# Changing an antibody Fv against a human cubilin CUB domain

Target, a CUB domain of human cubilin: CGESLSGINGSFSYRSPDVGYVHDVNCFWVIKTEMGKVLRITFTFFRLESMDNCPHEFLQVYDGDSSSAFQLGRFCGSSLPHELLSSDNALYFHLYSEHLRNGRGFTVRWETQ

Starting Fv, with its heavy chain (HC) and light chain (LC) each numbered sequentially: VH: QVQLQQSGPGLVKPSGTLSLTCAVSGASISDYGTWSWVRQSPGRGLEWIGGIFFLESIKYSPSLKSRVTMSVDQPKNQFSLHLTSVTAADTAVYYCARMRRRRNYWGQGTLVTVSS VL: DIQLTQSPSSLSVSVGDRVTITCRASQAIDYSLAWYQQKPGKAPKLLLYAADFLQSGVPSRFSGSGSGTDFTLTISSLQPEDFATYYCQHESDRFFFGGGTKVEIK

Folding the sequences together gives this model.
């Protein structure tokens, strides 16, 4: 699960399966835009399990094109994460869940600056 | 198969320091989840002592915070418990555990007796 | 700090009985509650997590329910191997336990 995405603008979503639940979710997305530009992302939907420090379920965002990059934030719960800016032309997303219930997911929109 | 192997002395003198080590095999201590110590005094319930959260932070039970220290030895894939100024009230079976849903693992337990 | 109050503290029951144990959290914790079984001389064993999800290898006679502040563990038809002490636990970066419920043979 996950994908590599490119372009000046765009959107991607993840939604949990309609039936049952999924264990050990590890999904990865990378967004790349034009060299020399930066990404601005916003969330229009966000619902993961709400728990302090997100120990069992989270979306982690990295400032670069891999999980080796600087971590911009780790998000869970039902509040929309704040807007994020990359320092270069890529962002990397990791969805982790030990046990993903139905009704979970997020939608990310990006713009090039 | 993930295993948590405990080691450390089972007898500690009053006012001394209780020290235990948990060696992890079959998983990396840097994996997601919380690596915890839990104790159980004779005839009492389970008491969470503290835990290491993704190697990012360590949290302690408020009742023990002033006397407890936990540490990680990443090269040896181990984590440790130190409890200072022990009294007879600290006599208990001590467990290390990985607190992760589905992949929840416990050590065998170590009885530590505080006695002169 | 979240406090978990289990009731009853002990039960005297017979094989085949339906057993219900409750756990109340001092404030809302969504579904972040686990149930453990412990037999004398053994480490605790995880039975359920996320309030109502059965750990692999746990018999289907065990079930959980609840969210927010009130949670229940049910054993639909008690078996001889189910005589044990049961604990609820808050699943967070602090893993506080309830006081336990001892299930004994009548």
């Amino acid at each position: 699960c996950g994908e590599s995405l490119s372009g000046i603008n765009g959107s991607f979503s993840y939604r949990s399966p309609d039936v049952g639940y999924v264990h050990d979710v590890n999904c990865f997305w990378v967004i790349k835009t034009e060299m020399g530009k930066v990404l601005r992302i916003t969330f229009t939907f966000f619902r993961l399990e709400s728990m302090d420090n997100c120990p069992h379920e989270f979306l982690q965002v990295y400032d670069g094109d891999s999980s080796s990059a600087f971590q911009l934030g780790r998000f869970c719960g039902s509040s929309l994460p704040h807007e994020l800016l990359s320092s270069d032309n890529a962002l990397y997303f990791h969805l982790y869940s030990e046990h993903l219930r139905n009704g979970r997911g997020f939608t990310v929109r990006w713009e090039t600056q | 198969q993930v295993q948590l192997q405990q080691s450390g002395p089972g007898l500690v003198k009053p006012s001394g320091t209780l020290s235990l080590t948990c060696a992890v095999s079959g998983a990396s201590i840097s994996d997601y989840g919380t690596w915890s110590w839990v104790r159980q005094s004779p005839g009492r319930g389970l008491e969470w002592i503290g835990g290491i959260f993704f190697l990012e932070s360590i949290k302690y039970s408020p009742s023990l915070k002033s006397r407890v220290t936990m540490s990680v030895d990443q090269p040896k894939n181990q984590f440790s418990l130190h409890l200072t100024s022990v009294t007879a009230a600290d006599t208990a079976v001590y467990y290390c555990a990985r607190m992760r849903r589905r992949r929840n693992y416990w050590g065998q337990g170590t009885l530590v007796t505080v006695s002169s | 700090d979240i406090q978990l109050t289990q009731s009853p503290s002990s039960l005297s029951v017979s094989v085949g009985d339906r057993v219900t144990i409750t756990c109340r959290a001092s404030q809302a914790i969504d579904y972040s509650l686990a149930w453990y079984q412990q037999k004398p001389g053994k480490a605790p064993k995880l039975l359920l997590y996320a309030a109502d999800f059965l750990q692999s290898g746990v018999p289907s006679r065990f079930s959980g329910s609840g969210s927010g502040t009130d949670f229940t563990l049910t054993i639909s038809s008690l078996q001889p191997e189910d005589f044990a002490t049961y604990y609820c636990q808050h699943e967070s970066d602090r893993f506080f336990f309830g006081g336990g419920t001892k299930v004994e043979i009548k």

Every structure and binding effect described here was computed rather than measured.

## 1. HC position 32

Changing Y to L at position 32, in HC CDR1, gave a predicted loss. The tyrosine had rested against target F58 and Y96, whereas the leucine variant could not be placed reliably. A flat ring may suit this aromatic patch better than a branched side chain.

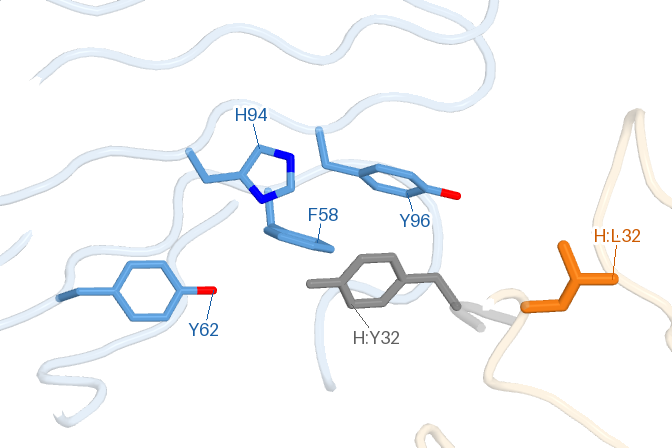
HC Y (gray) to L (orange) at position 32, overlaid on the parent's pose, with target F58, Y62, H94 and Y96 in blue. The close-ups each come from a single predicted structure, whose polar contacts are dashed; the description keeps to bonds found in a majority of the models.

## 2. LC position 93

D to T at position 93, in LC CDR3, was predicted to weaken binding. The aspartate had touched and hydrogen-bonded to target N53, despite lying near the negative target D52. Threonine removed the like charge, but its binding geometry was uncertain, leaving the cause of the loss unclear.

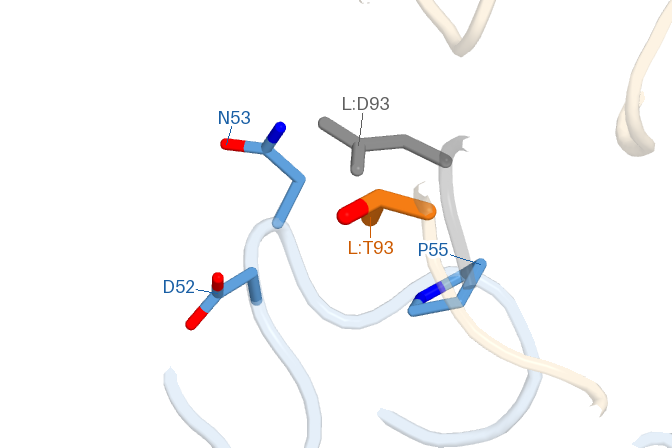
LC D to T at position 93, beside target D52, N53 and P55.

## 3. LC position 32

S to G at position 32, in LC CDR1, was predicted to be neutral. Serine had packed against target M51, while glycine only grazed target E49 and M51. Elsewhere, LC D30 and E91 gained hydrogen bonds and HC Y32 lost its aromatic packing. These shifts may have offset each other, and the parent was kept.

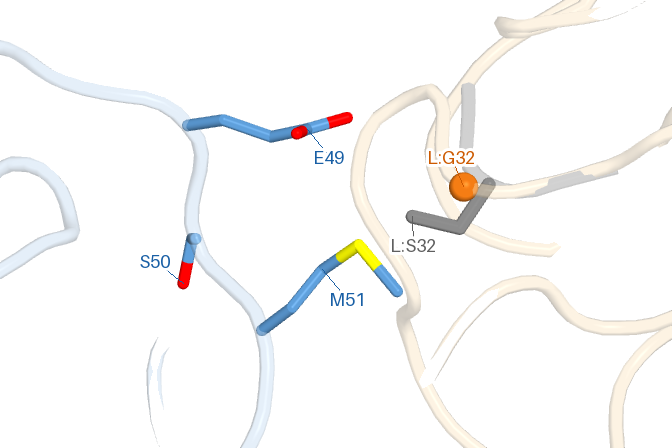
LC S to G at position 32, with target E49, S50 and M51.

## 4. LC position 53

The variant with F to L at position 53, in LC CDR2, ranked lower than the parent. Phenylalanine had lain against target Y21 and H99, and no dependable pose emerged with leucine. Hydrophobicity alone was apparently not enough beside these rings.

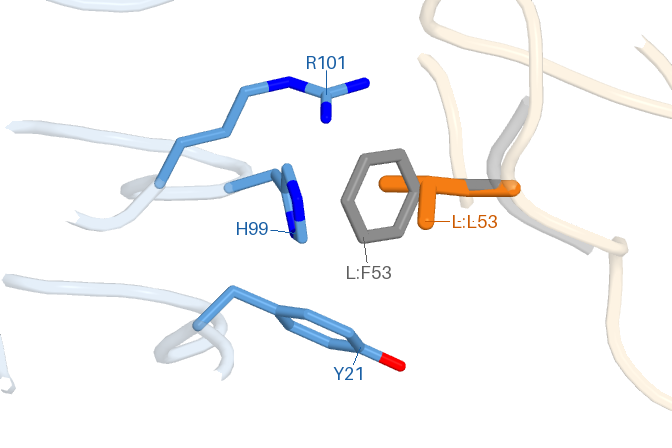
LC F to L at position 53, near target Y21, H99 and R101.

## 5. LC position 95

F to Y at position 95, in LC CDR3, brought a predicted gain and was carried forward. Phenylalanine had made no consistent target contact, but tyrosine packed against target H56 and hydrogen-bonded to it. The added hydroxyl probably supplied both the reach and the polarity to engage the imidazole ring.

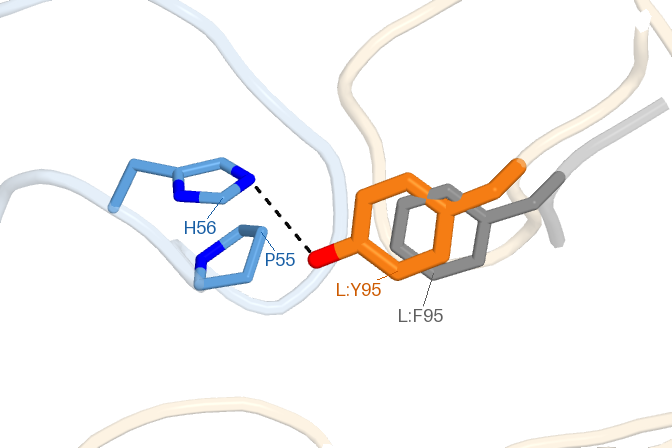
LC F to Y at position 95, with target P55 and H56.

## 6. LC position 30

Predicted affinity increased with D to E at position 30, in LC CDR1, and this variant became the parent. Aspartate had formed a salt bridge with target R104. Glutamate kept it and added a hydrogen bond to the backbone of target S50, plausibly because its extra methylene let the carboxylate reach further.

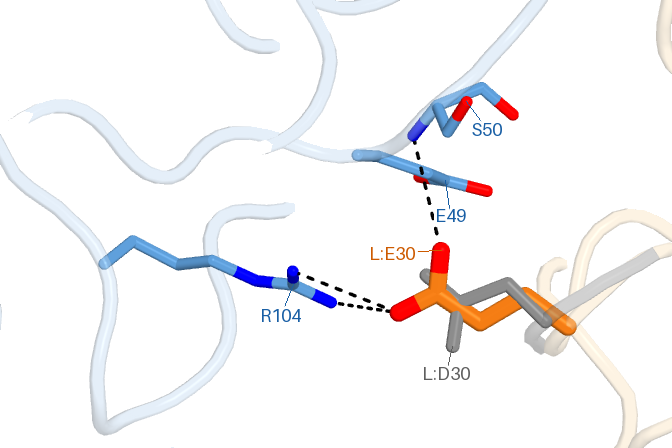
LC D to E at position 30, alongside target E49, S50 and R104.

## 7. HC position 100

R to K at position 100, in HC CDR3, was predicted to be beneficial and was retained. Arginine had formed salt bridges with target D24 and E98, packed against the latter and hydrogen-bonded to target Y96. Lysine preserved all of this except the bridge to target D24, so the contacts did not explain the gain.

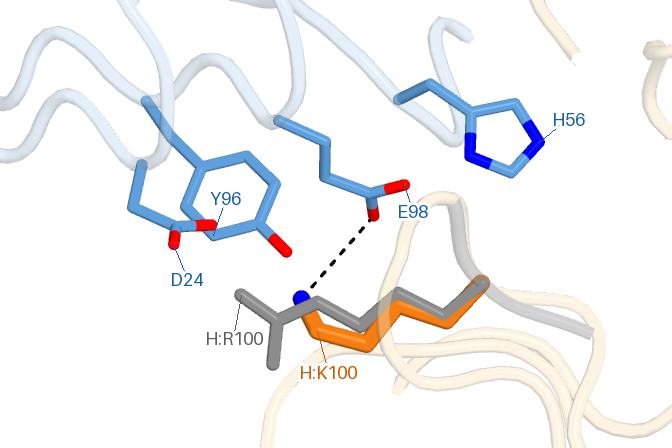
HC R to K at position 100, among target D24, H56, Y96 and E98.

## 8. LC position 53

F to Q at position 53 of the LC produced a large predicted loss. Glutamine still lay against target Y21 and H99, and even added a hydrogen bond to the former. Elsewhere, LC Y31 and E91 gained contacts, but LC E30 lost its bond to target S50, and LC S32 and A50 lost packing. The cost may have come from that wider rearrangement, since the local contacts did not account for it.

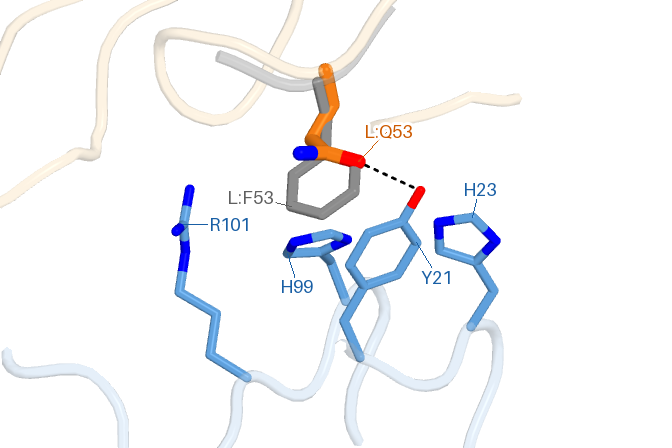
LC F to Q at position 53, with target Y21, H23, H99 and R101.

## 9. HC positions 32 and 102

Combining Y to H at position 32 with R to F at position 102, both in the HC, was predicted to be strongly deleterious. Histidine kept the tyrosine's packing with target H94 and Y96 but lost target F58. Phenylalanine touched target H23 and D24 but could not replace the arginine's hydrogen bond and salt bridge to them. HC K100 and LC E30 also lost salt bridges. Poorer charge pairing was a plausible cause, although neither change was tested alone.

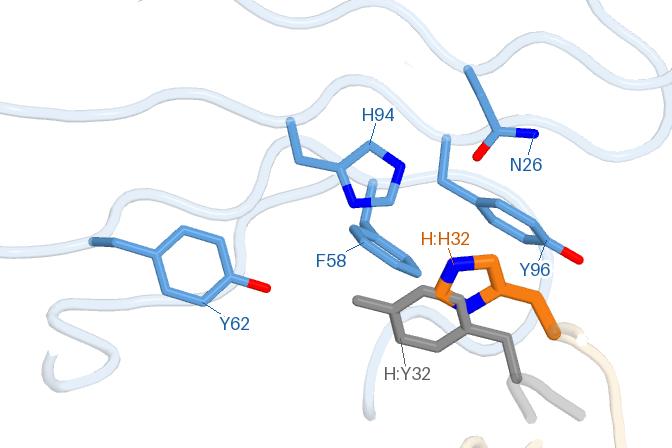
HC Y to H at position 32, facing target F58, Y62, H94 and Y96.

## 10. LC position 52

With D to Y at position 52, in LC CDR2, predicted affinity decreased sharply. The aspartate had formed a salt bridge with target R101, which the uncharged tyrosine hardly touched. LC E30 also lost its links to target S50 and R104. This part of the target seemed to need an opposite charge more than a large ring.

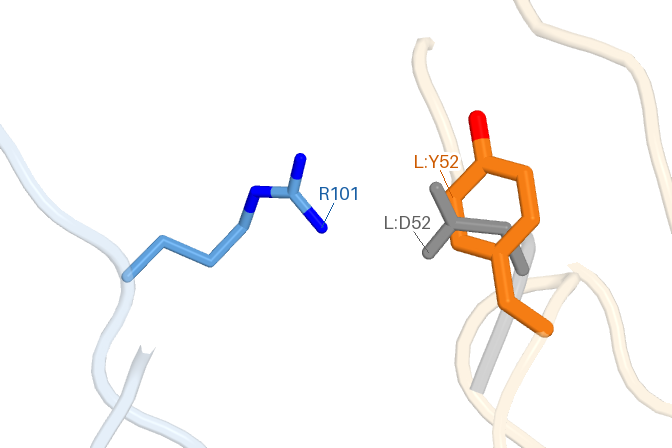
LC D to Y at position 52, next to target R101.

## 11. HC position 59

K to S at position 59, in HC CDR2, left predicted binding essentially unchanged and was not adopted. Lysine had only brushed target N53, and serine made no lasting contact. At the edge of the interface, there was probably little to lose.

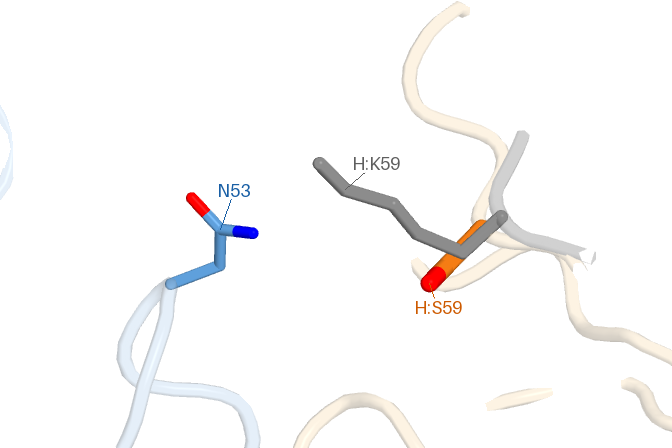
HC K to S at position 59, with target N53.

## 12. LC position 91

The variant carrying E to H at position 91, in LC CDR3, ranked lower. Both side chains made only glancing contact with target M51 and H56, suggesting an indirect effect. HC R101 and R102 gained hydrogen bonds, but HC K100 lost its polar links to target Y96 and E98, and LC E30 its bond to target S50.

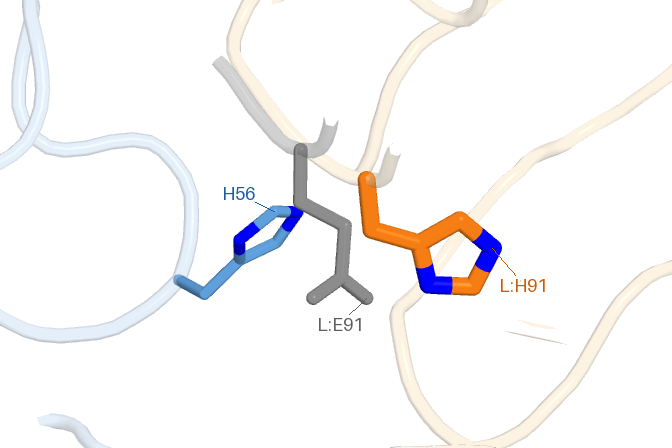
LC E to H at position 91, near target H56.

## 13. LC positions 53 and 92

Together, F to D at position 53 and S to H at position 92, both in the LC, were predicted to strengthen binding, and both were carried forward. Where phenylalanine had only packed against target Y21 and H99, aspartate both packed against and hydrogen-bonded to target Y21, H23 and H99. A short carboxylate may suit the hydrogen-bond donors on these rings.

LC S92 had scarcely reached target D52 and P55, whereas histidine settled against target M51 and D52 and hydrogen-bonded to the latter. LC S32 lost its packing with target M51. Either change, or both, could have produced the gain.

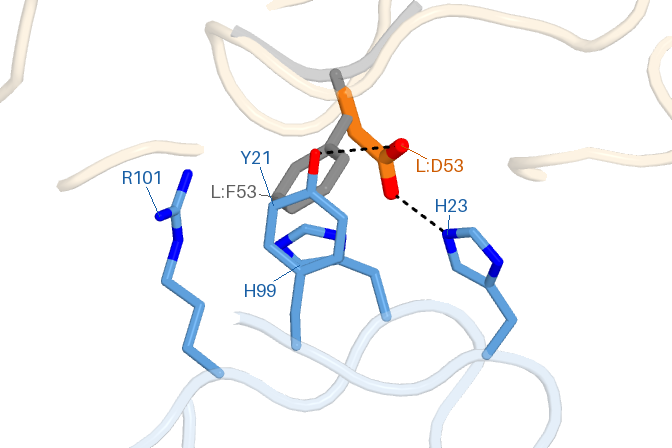
LC F to D at position 53, among target Y21, H23, H99 and R101.

## 14. HC position 101

A large predicted loss followed R to G at position 101, in HC CDR3. Arginine had formed a salt bridge with target E49, packed against target H56 and E98, and made a backbone hydrogen bond to the latter. Glycine held none of these contacts. The Fv shifted on the target, and HC K100 lost its polar contacts, suggesting that the arginine had anchored the loop.

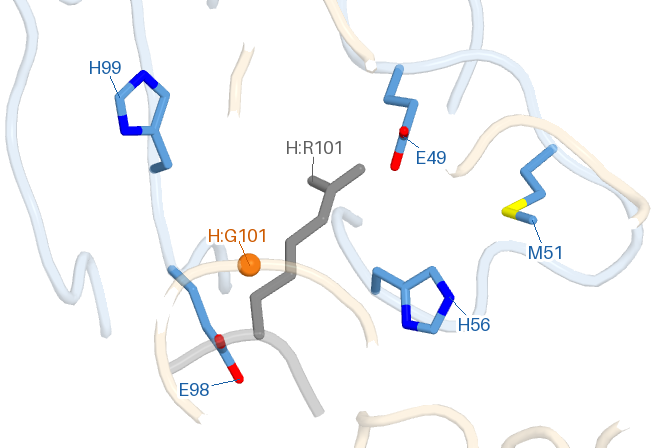
HC R to G at position 101, with target E49, M51, H56, E98 and H99.

## 15. LC positions 30 and 32

Pairing E to G at position 30 with S to E at position 32, both in the LC, gave a variant that ranked far lower. In this parent, LC E30 had paired with target R47 and hydrogen-bonded to the backbone of target S50, and glycine did neither. LC S32 had hydrogen-bonded to target E49, whereas glutamate pressed against target E49 and M51, bringing like charges together. Lost attraction and new repulsion probably both mattered, but their shares could not be separated.

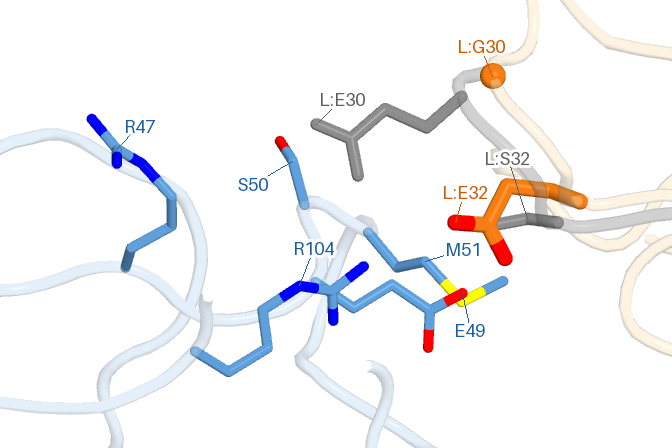
LC E to G at position 30 and S to E at position 32, with target R47, E49, S50, M51 and R104.

## The final design

The best design overall was variant 13: VH: QVQLQQSGPGLVKPSGTLSLTCAVSGASISDYGTWSWVRQSPGRGLEWIGGIFFLESIKYSPSLKSRVTMSVDQPKNQFSLHLTSVTAADTAVYYCARMKRRRNYWGQGTLVTVSS VL: DIQLTQSPSSLSVSVGDRVTITCRASQAIEYSLAWYQQKPGKAPKLLLYAADDLQSGVPSRFSGSGSGTDFTLTISSLQPEDFATYYCQHEHDRYFFGGGTKVEIK

It ranked far higher than the starting Fv, and its interface was predicted with confidence. The HC carried R to K at position 100. The LC carried D to E at position 30, F to D at position 53, S to H at position 92 and F to Y at position 95.

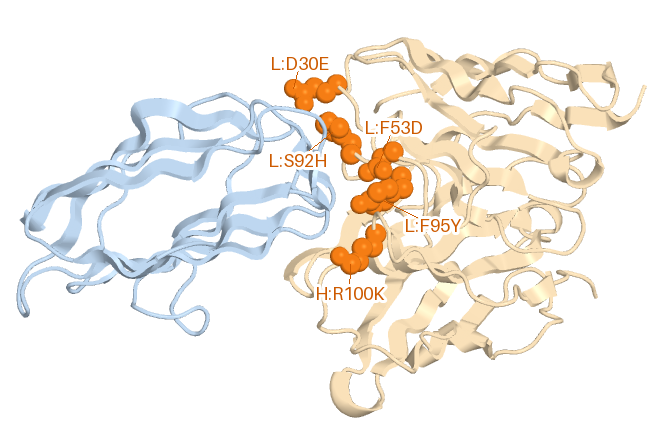
The final complex, with the target in pale blue, the Fv in pale orange and the side chains that differ from the start as orange spheres.

## What this target wants from a binder

The predictions favored matching charge patch by patch. A basic HC CDR3 met the target's acids, with HC K100 at target E98, HC R101 at target E49, and HC R102 and R103 at target D24. Acidic LC residues met its arginines, with LC E30 at target R47 or R104 and LC D52 at target R101.

Rings supplied much of the packing in the favored model. HC Y32 lay against target F58, H94 and Y96, HC F53 and F54 against target P55, and LC Y95 offered both a ring and a hydroxyl to target H56. The predictions also favored, as a pair, the hydrogen-bonding LC D53 at target Y21, H23 and H99 and LC H92 at target D52.

They disfavored removing the charged side chain of HC R101 or LC D52, as well as leucine at HC position 32, leucine or glutamine at LC position 53, histidine at LC position 91 and threonine at LC position 93. Paired changes argued more tentatively against losing HC R102 or placing an acid at LC position 32, where a small, uncharged residue sat comfortably beside target E49.